The binder covers a mixed surface on a STAS domain-containing protein from the TACK group of archaea. At one end, a helix and a neighboring strand expose a phenylalanine and an isoleucine. The middle is made of loops carrying glycines, cysteines, an aspartate and a tyrosine, and the far end is helical and largely nonpolar.

Target sequence: MSERRKVLIDVFPTGICGCGQRQSENIELFNLMREVKRDFEGKVELNIMDYGTHIDEALLRLNQILEASGKGRLIELGLGAQLFRSLIPLIAINGKIAFTTSVPSKEALYAKIREALMT

The design is a 63-residue minibinder with an N-terminal loop and two helices: GPPLDDPNPELAVMRWNLRNMEALYDLFEEAGREAGQTDASFRRFMREFRRDIEELRRRIRRQ

Predicted structure:
């Protein structure tokens, strides 16, 4: 039986960048990611951005994902902060945007992951 | 990295979030300064962001 490539999942957490009205969303997001790691062990590679230690890499990766999704690149000026706020939390699957702005339901996320595993 | 395996995840997530918020604040503040951005919408965003950081610090201390 041939081995398949792992599905790459990039996660850009909500940074509470003006999202303070939903402070529980990060806890919800990380609970969901914990379930993904457990339920898809060996099948997914989960890459959760850490702005506190690797912010330049996170921005580079975000720009790559935006470009691959036909959204262009982040504007470097202050407009980039407002655009970033409107995008997070963002989840990309195999380098393309899957969910933005809010934490998806477990059902919606799992459906996208299973679809990606079949391709 | 993120605290996915921590046995007490609520506090660990809060601390991780604080570090990330502080880094994002510094990034956006520096970028705005370099671009000469002075509009009221941006200033309000930065004030609210700083307020949220301070609130999270207080919540962590109460743990």
């Amino acid at each position: 039986m041939s081995e398949r490539r792992k599905v790459l999942i990039d996660v850009f957490p909500t940074g509470i960048c003006g999202c303070g009205q939903r402070q529980s969303e990060n806890i919800e997001l990380f609970n969901l990611m914990r379930e993904v790691k457990r339920d898809f062990e060996g099948k997914v590679e989960l890459n959760i951005m850490d702005y506190g230690t690797h912010i330049d890499e996170a921005l580079l990766r975000l720009n790559q994902i935006l470009e691959a999704s036909g959204k262009g690149r982040l504007i470097e000026l202050g407009l980039g902060a407002q655009l970033f706020r409107s995008l997070i939390p963002l989840i990309a699957i195999n380098g393309k945007i899957a969910f933005t702005t809010s934490v998806p339901s477990k059902e919606a996320l799992y459906a996208k992951i299973r679809e990606a595993l079949m391709t | 990295g993120p605290p996915l395996d921590d046995p007490n995840p609520e506090l660990a997530v809060m601390r991780w979030n604080l570090r990330n918020m502080e880094a994002l604040y510094d990034l956006f503040e520096e970028a705005g300064r370099e671009a000469g951005q002075t509009d009221a919408s941006f200033r309000r965003f930065m004030r609210e962001f700083r307020r949220d950081i301070e609130e999270l610090r207080r919540r962590i201390r109460r743990q």

All structures and outcomes here come from prediction, not from measurement. Each trial is compared with the parent sequence, meaning the best design up to that point.

## Trial 1: G1Y

The replacement G1Y is expected to enhance affinity greatly. Glycine at the tip of the binder's loop only grazes target D50, whereas tyrosine lies against target F30 and I48 and hydrogen-bonds to the F30 backbone. Covering these nonpolar side chains with a ring probably explains much of the gain, although neighboring loop contacts also shift. G1Y is carried forward.

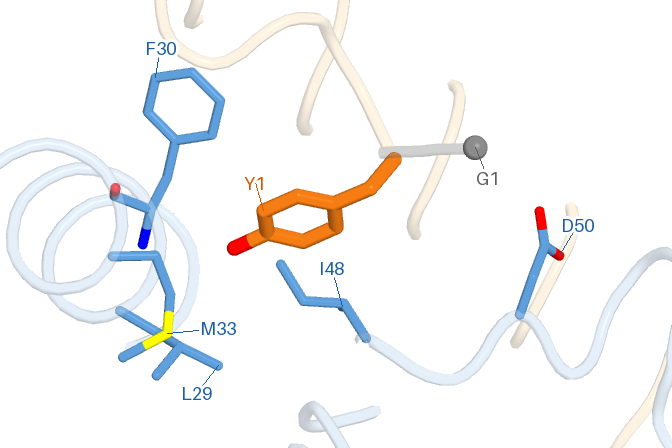
G1Y, with the old residue in gray, the new one in orange, and target residues including F30, I48 and D50 in blue. These views use one predicted model apiece and draw its polar contacts as dashes; the text follows the consensus of the predictions, so the two can differ.

## Trial 2: N20F

With N20F, in the first helix, computed binding goes down. Asparagine hydrogen-bonds to the backbone of target Y51 and G52. Phenylalanine touches more of the target, including T14, F84 and I88, but cannot make those bonds, and the added packing apparently fails to compensate. The parent sequence stands.

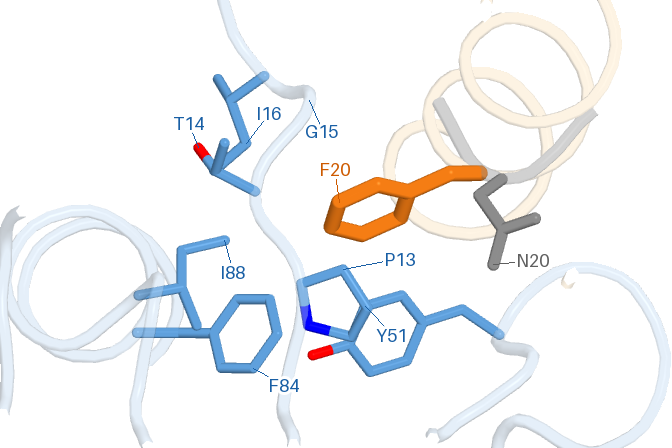
N20F among target T14, G15, Y51, F84 and I88.

## Trial 3: D5Y/P9M/E29A

D5Y/P9M/E29A ranks far worse. Binder Y5 rests on target R34, binder M9 reaches target N31 as well as F30, and position 29 makes no lasting contact in either form. Meanwhile binder Y1 loses both its packing and its hydrogen bond with target F30. That may be the main cost, but it cannot be assigned to one replacement, and none is kept.

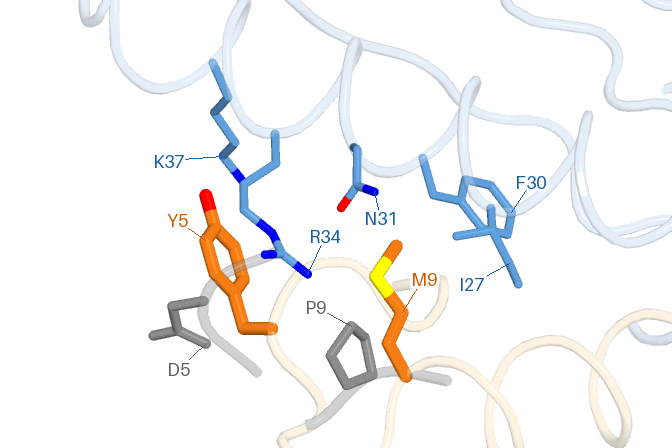
D5Y and P9M near target F30, N31 and R34.

## Trial 4: N17E

N17E is disfavored by the calculation and is dropped. The asparagine, in the first helix, sits against target N26, while glutamate only brushes target C17, G18 and N26. The longer side chain seems to fit poorly, bringing a charge to the interface without a firm partner.

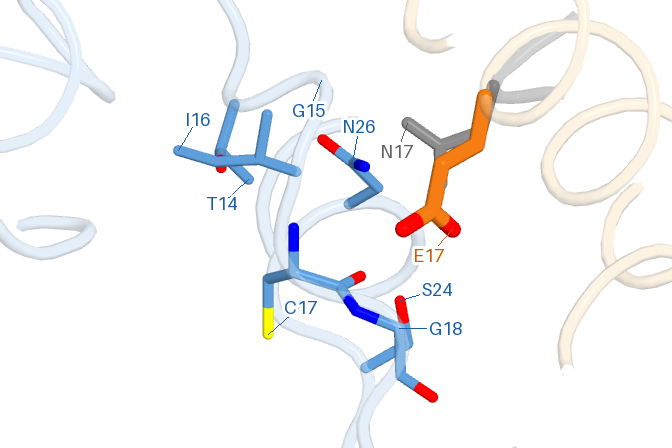
N17E beside target C17, G18, S24 and N26.

## Trial 5: P2S/P9L/R15E

The P2S/P9L/R15E variant is predicted to bind more weakly. Both binder prolines lie against target F30 in the parent sequence. Serine gives up that contact, leucine turns to target N31 and R34, and position 15 stays off the interface. Binder Y1 also leaves target F30 and I48, suggesting that the loop is seated less well. The set is discarded.

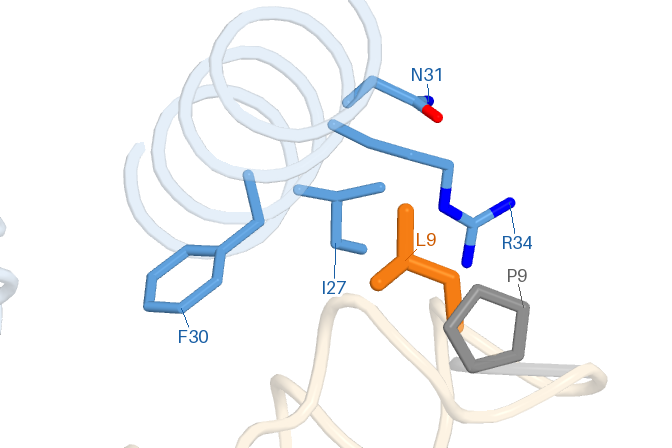
P9L with target I27, F30, N31 and R34.

## Trial 6: N17D/N20Q/L27R

For N17D/N20Q/L27R, computed binding goes up. Along the first helix, binder D17 adds a hydrogen bond to target N26. Binder Q20 keeps the bonds to the backbone of target Y51 and G52 and adds one to D50. Binder R27 lies on target I55 and L59 as leucine does, while its charged tip forms a salt bridge with D56. Each adds a polar interaction while preserving packing, so any could contribute. All three enter the parent sequence.

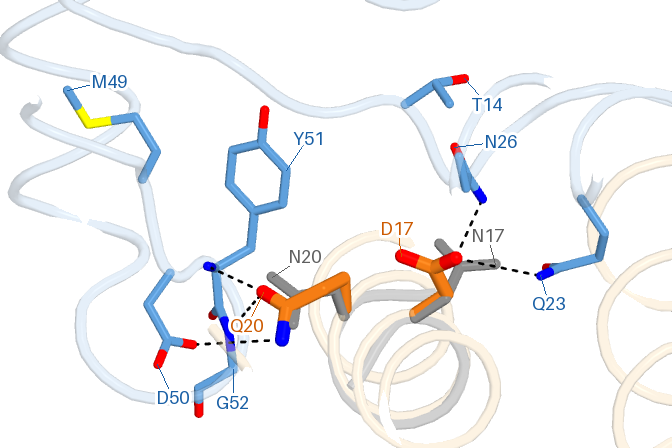
N17D and N20Q facing target N26, D50, Y51 and G52.

## Trial 7: P3V

P3V is expected to reduce affinity sharply. Valine settles onto target F30, which the proline hardly reaches, but binder Y1 and P2 both come off that ring. Y1 instead bonds to the backbone of target L46 and I48. Proline restricts backbone rotation, so its likely role is to position its neighbors. It stays.

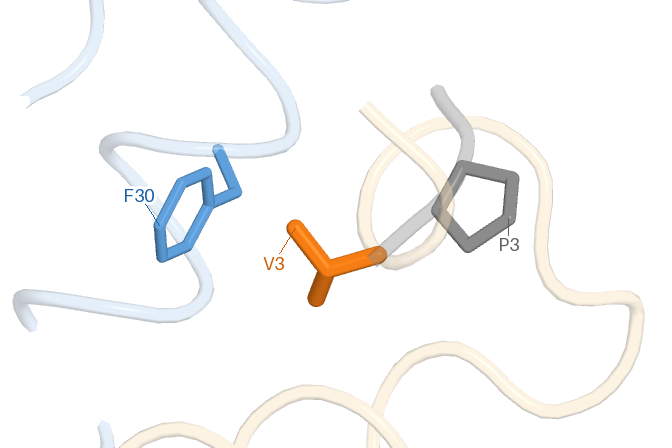
P3V next to target F30.

## Trial 8: F28T/S41E

F28T/S41E ranks worse and is not retained. Binder F28 covers target A81 and F84, whereas the smaller threonine meets target L77 instead. In the second helix, serine's hydrogen bonds to target Q82 give way to a glancing contact from glutamate. Either loss could account for the result.

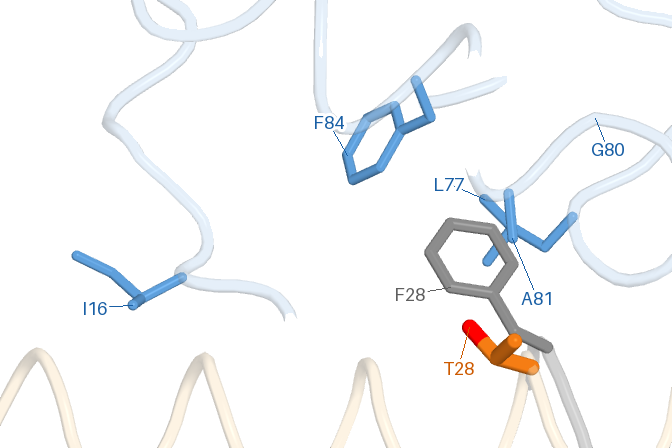
F28T near target L77, A81 and F84.

## Trial 9: Y1G/R27L/T38D

Y1G/R27L/T38D is strongly disfavored by the calculation. Glycine removes the ring from target F30 and I48, and leucine keeps the packing on target I55 and L59 but forfeits the salt bridge to D56. Binder position 38 has no stable contact before or after. Trial 1 suggests that losing the tyrosine is a large part of the cost. The parent sequence is unchanged.

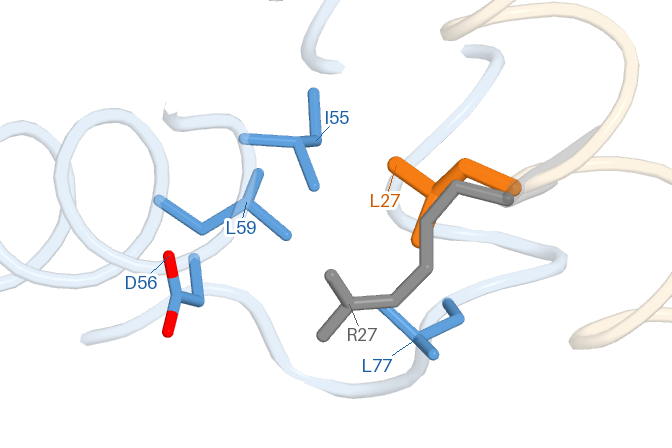
R27L with target I55, D56 and L59.

## Trial 10: L4Q/E34R

The L4Q/E34R variant is predicted to bind more tightly. Binder L4 contacts target F30, M33, R34 and K37, and glutamine keeps only R34. That target arginine, however, gains packing from binder Y1 and a hydrogen bond from the P2 backbone. Binder W16 gains contact with target F30, while Y1 loses its hydrogen bond there. The binder's own residue 34 stays clear of the target. A reseated loop or the change in net charge may be responsible; the contacts do not decide. Both replacements are carried forward.

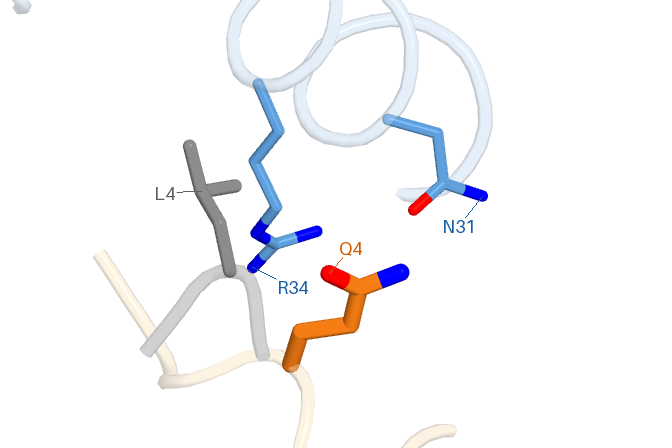
L4Q near target N31 and R34, with the old binder superimposed on the new pose.

## Trial 11: Q20L/M21W/F45W

With Q20L/M21W/F45W, computed binding falls steeply. Leucine touches target P13 and Y51 but abandons the hydrogen bonds to D50, Y51 and G52. Binder W21 trades target C19 for G15 and I16, and binder W45 trades target Q82 for I16. The polar loss echoes trial 2, though two bulky rings converging on one isoleucine may also matter. None is adopted.

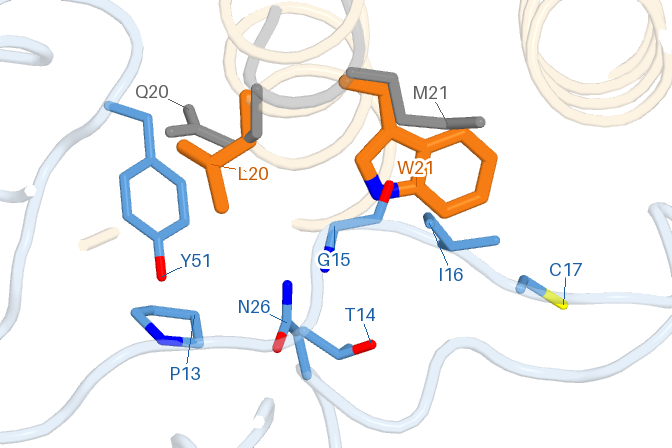
Q20L and M21W among target P13, G15, I16, C17 and Y51.

## Trial 12: D52N

D52N leaves predicted affinity about the same. The aspartate, in the second helix, skims target C17, G18 and C19, and asparagine rests on G18. Neither the charge nor this small contact appears to matter much, and the parent sequence keeps D52.

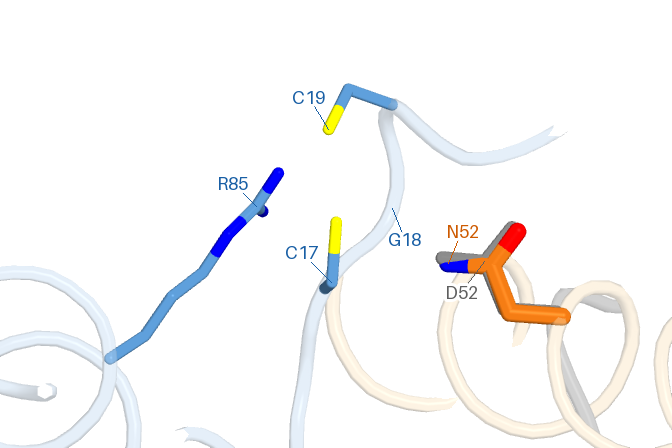
D52N beside target C17, G18, C19 and R85.

## Trial 13: A23W

A23W ranks far worse and is set aside. The alanine, in the first helix, lies just within reach of target Y51, G52 and I55. With tryptophan, the binder cannot be placed reliably on the target, so there are no new contacts to interpret. Lack of room is a plausible cause.

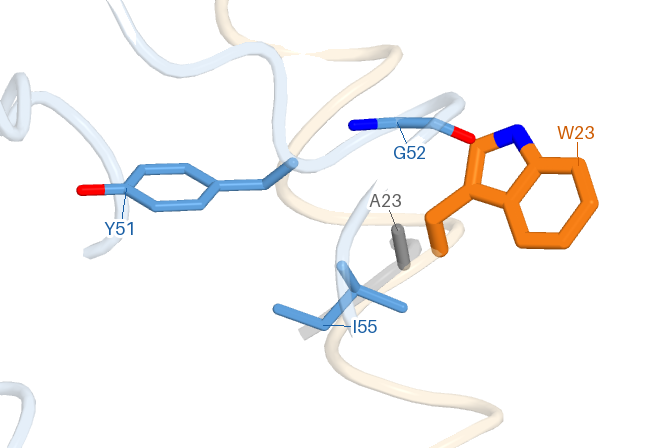
The site of A23W, with target Y51, G52 and I55.

## Trial 14: D17Q/R27Y/L56Y

D17Q/R27Y/L56Y is expected to reduce affinity substantially. Binder Q17 still bonds to target N26 but exchanges S24 for the T14 backbone. Binder Y27 covers target I55 and L59 without the salt bridge to D56, while binder Y56 gains a hydrogen bond to target Q23. The lost charge pair and the longer side chain at position 17 are both possible causes. The set is not kept.

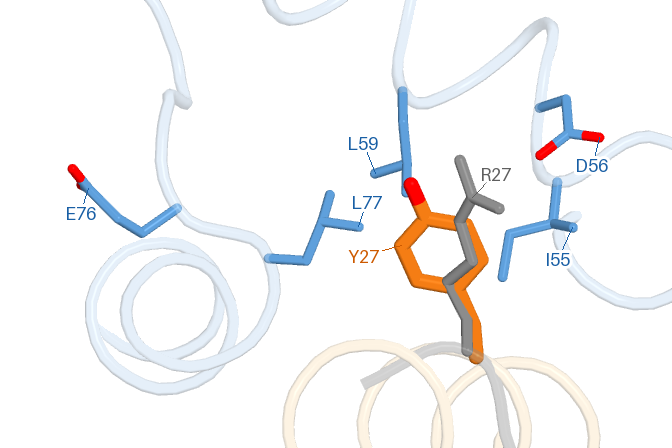
R27Y against target I55, D56 and L59.

## Trial 15: D52A

D52A ranks about level with the parent sequence, which stays in place. Of aspartate's faint contacts, alanine retains only the one with target C17. Together with trial 12, this suggests that binder position 52 contributes little to recognition.

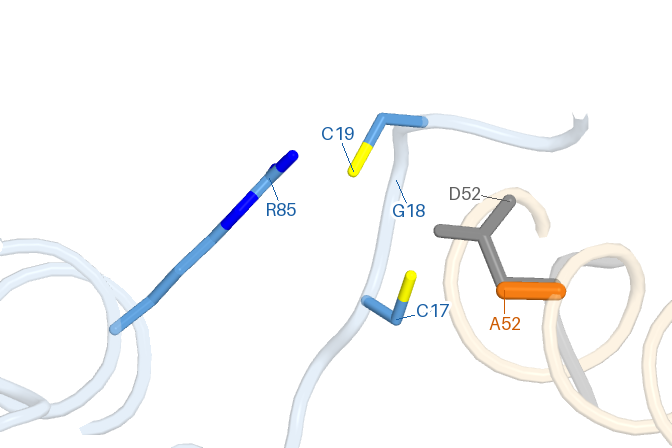
D52A beside target C17, G18, C19 and R85.

## Trial 16: P2Q/F45L

The P2Q/F45L variant is predicted to bind much more weakly. Leucine reaches the same target residues as phenylalanine: A81, Q82 and R85. Glutamine loses proline's contacts with target F30 and R34, and binder Y1 comes away from target F30, R34 and I48. The disturbed loop is the likelier cause, although the two replacements are not tested separately. Neither is retained.

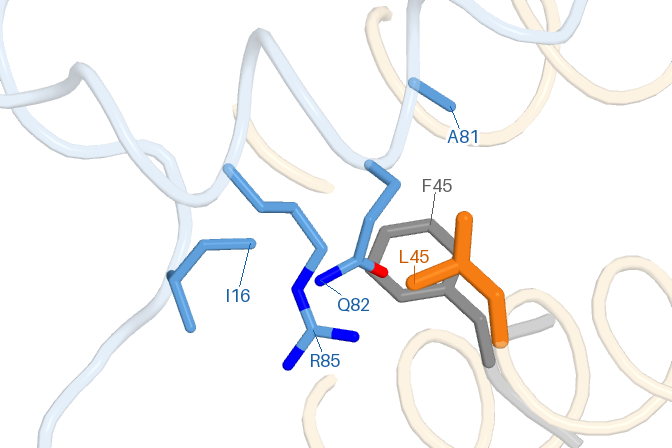
F45L with target I16, A81, Q82 and R85.

## What the predictions favor

The best design carries G1Y/L4Q/N17D/N20Q/L27R/E34R. It ranks far better than the starting design, and its interface is predicted with confidence.

Final sequence: YPPQDDPNPELAVMRWDLRQMEALYDRFEEAGRRAGQTDASFRRFMREFRRDIEELRRRIRRQ

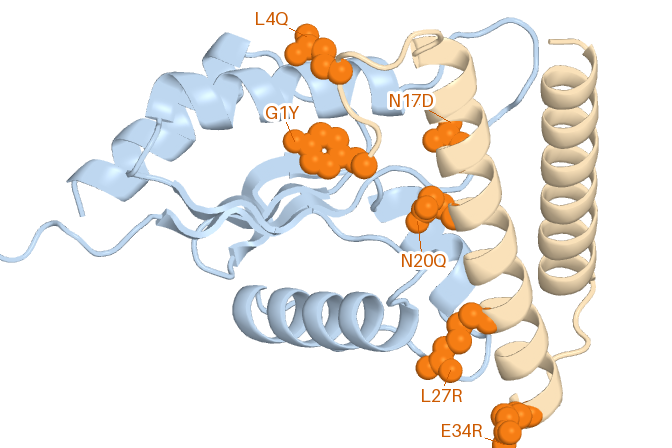
The final complex, with the target in pale blue, the binder in pale orange, and side chains that differ from the start as orange spheres.

The predictions favor a tyrosine at binder position 1, lying on target F30 and I48 and followed by prolines at 2 and 3. Every variant that takes this ring off F30 ranks worse, whereas its hydrogen bond appears dispensable.

Along the first helix, they favor polar groups matched to their partners: a short aspartate at 17 for target S24 and N26, an amide at 20 for target D50 and the Y51 and G52 backbone, and arginine at 27 for target I55, L59 and D56. The gain from these three is established only as a group. Binder W16, M21, L24, F28, F45 and F49 supply the surrounding nonpolar packing in the model, though none is tested alone, and position 52 tolerates both replacements tried.

The calculations argue against nonpolar side chains at binder position 20, longer ones at 17, a bulky ring at 23, and loop replacements that gain a local contact while displacing Y1.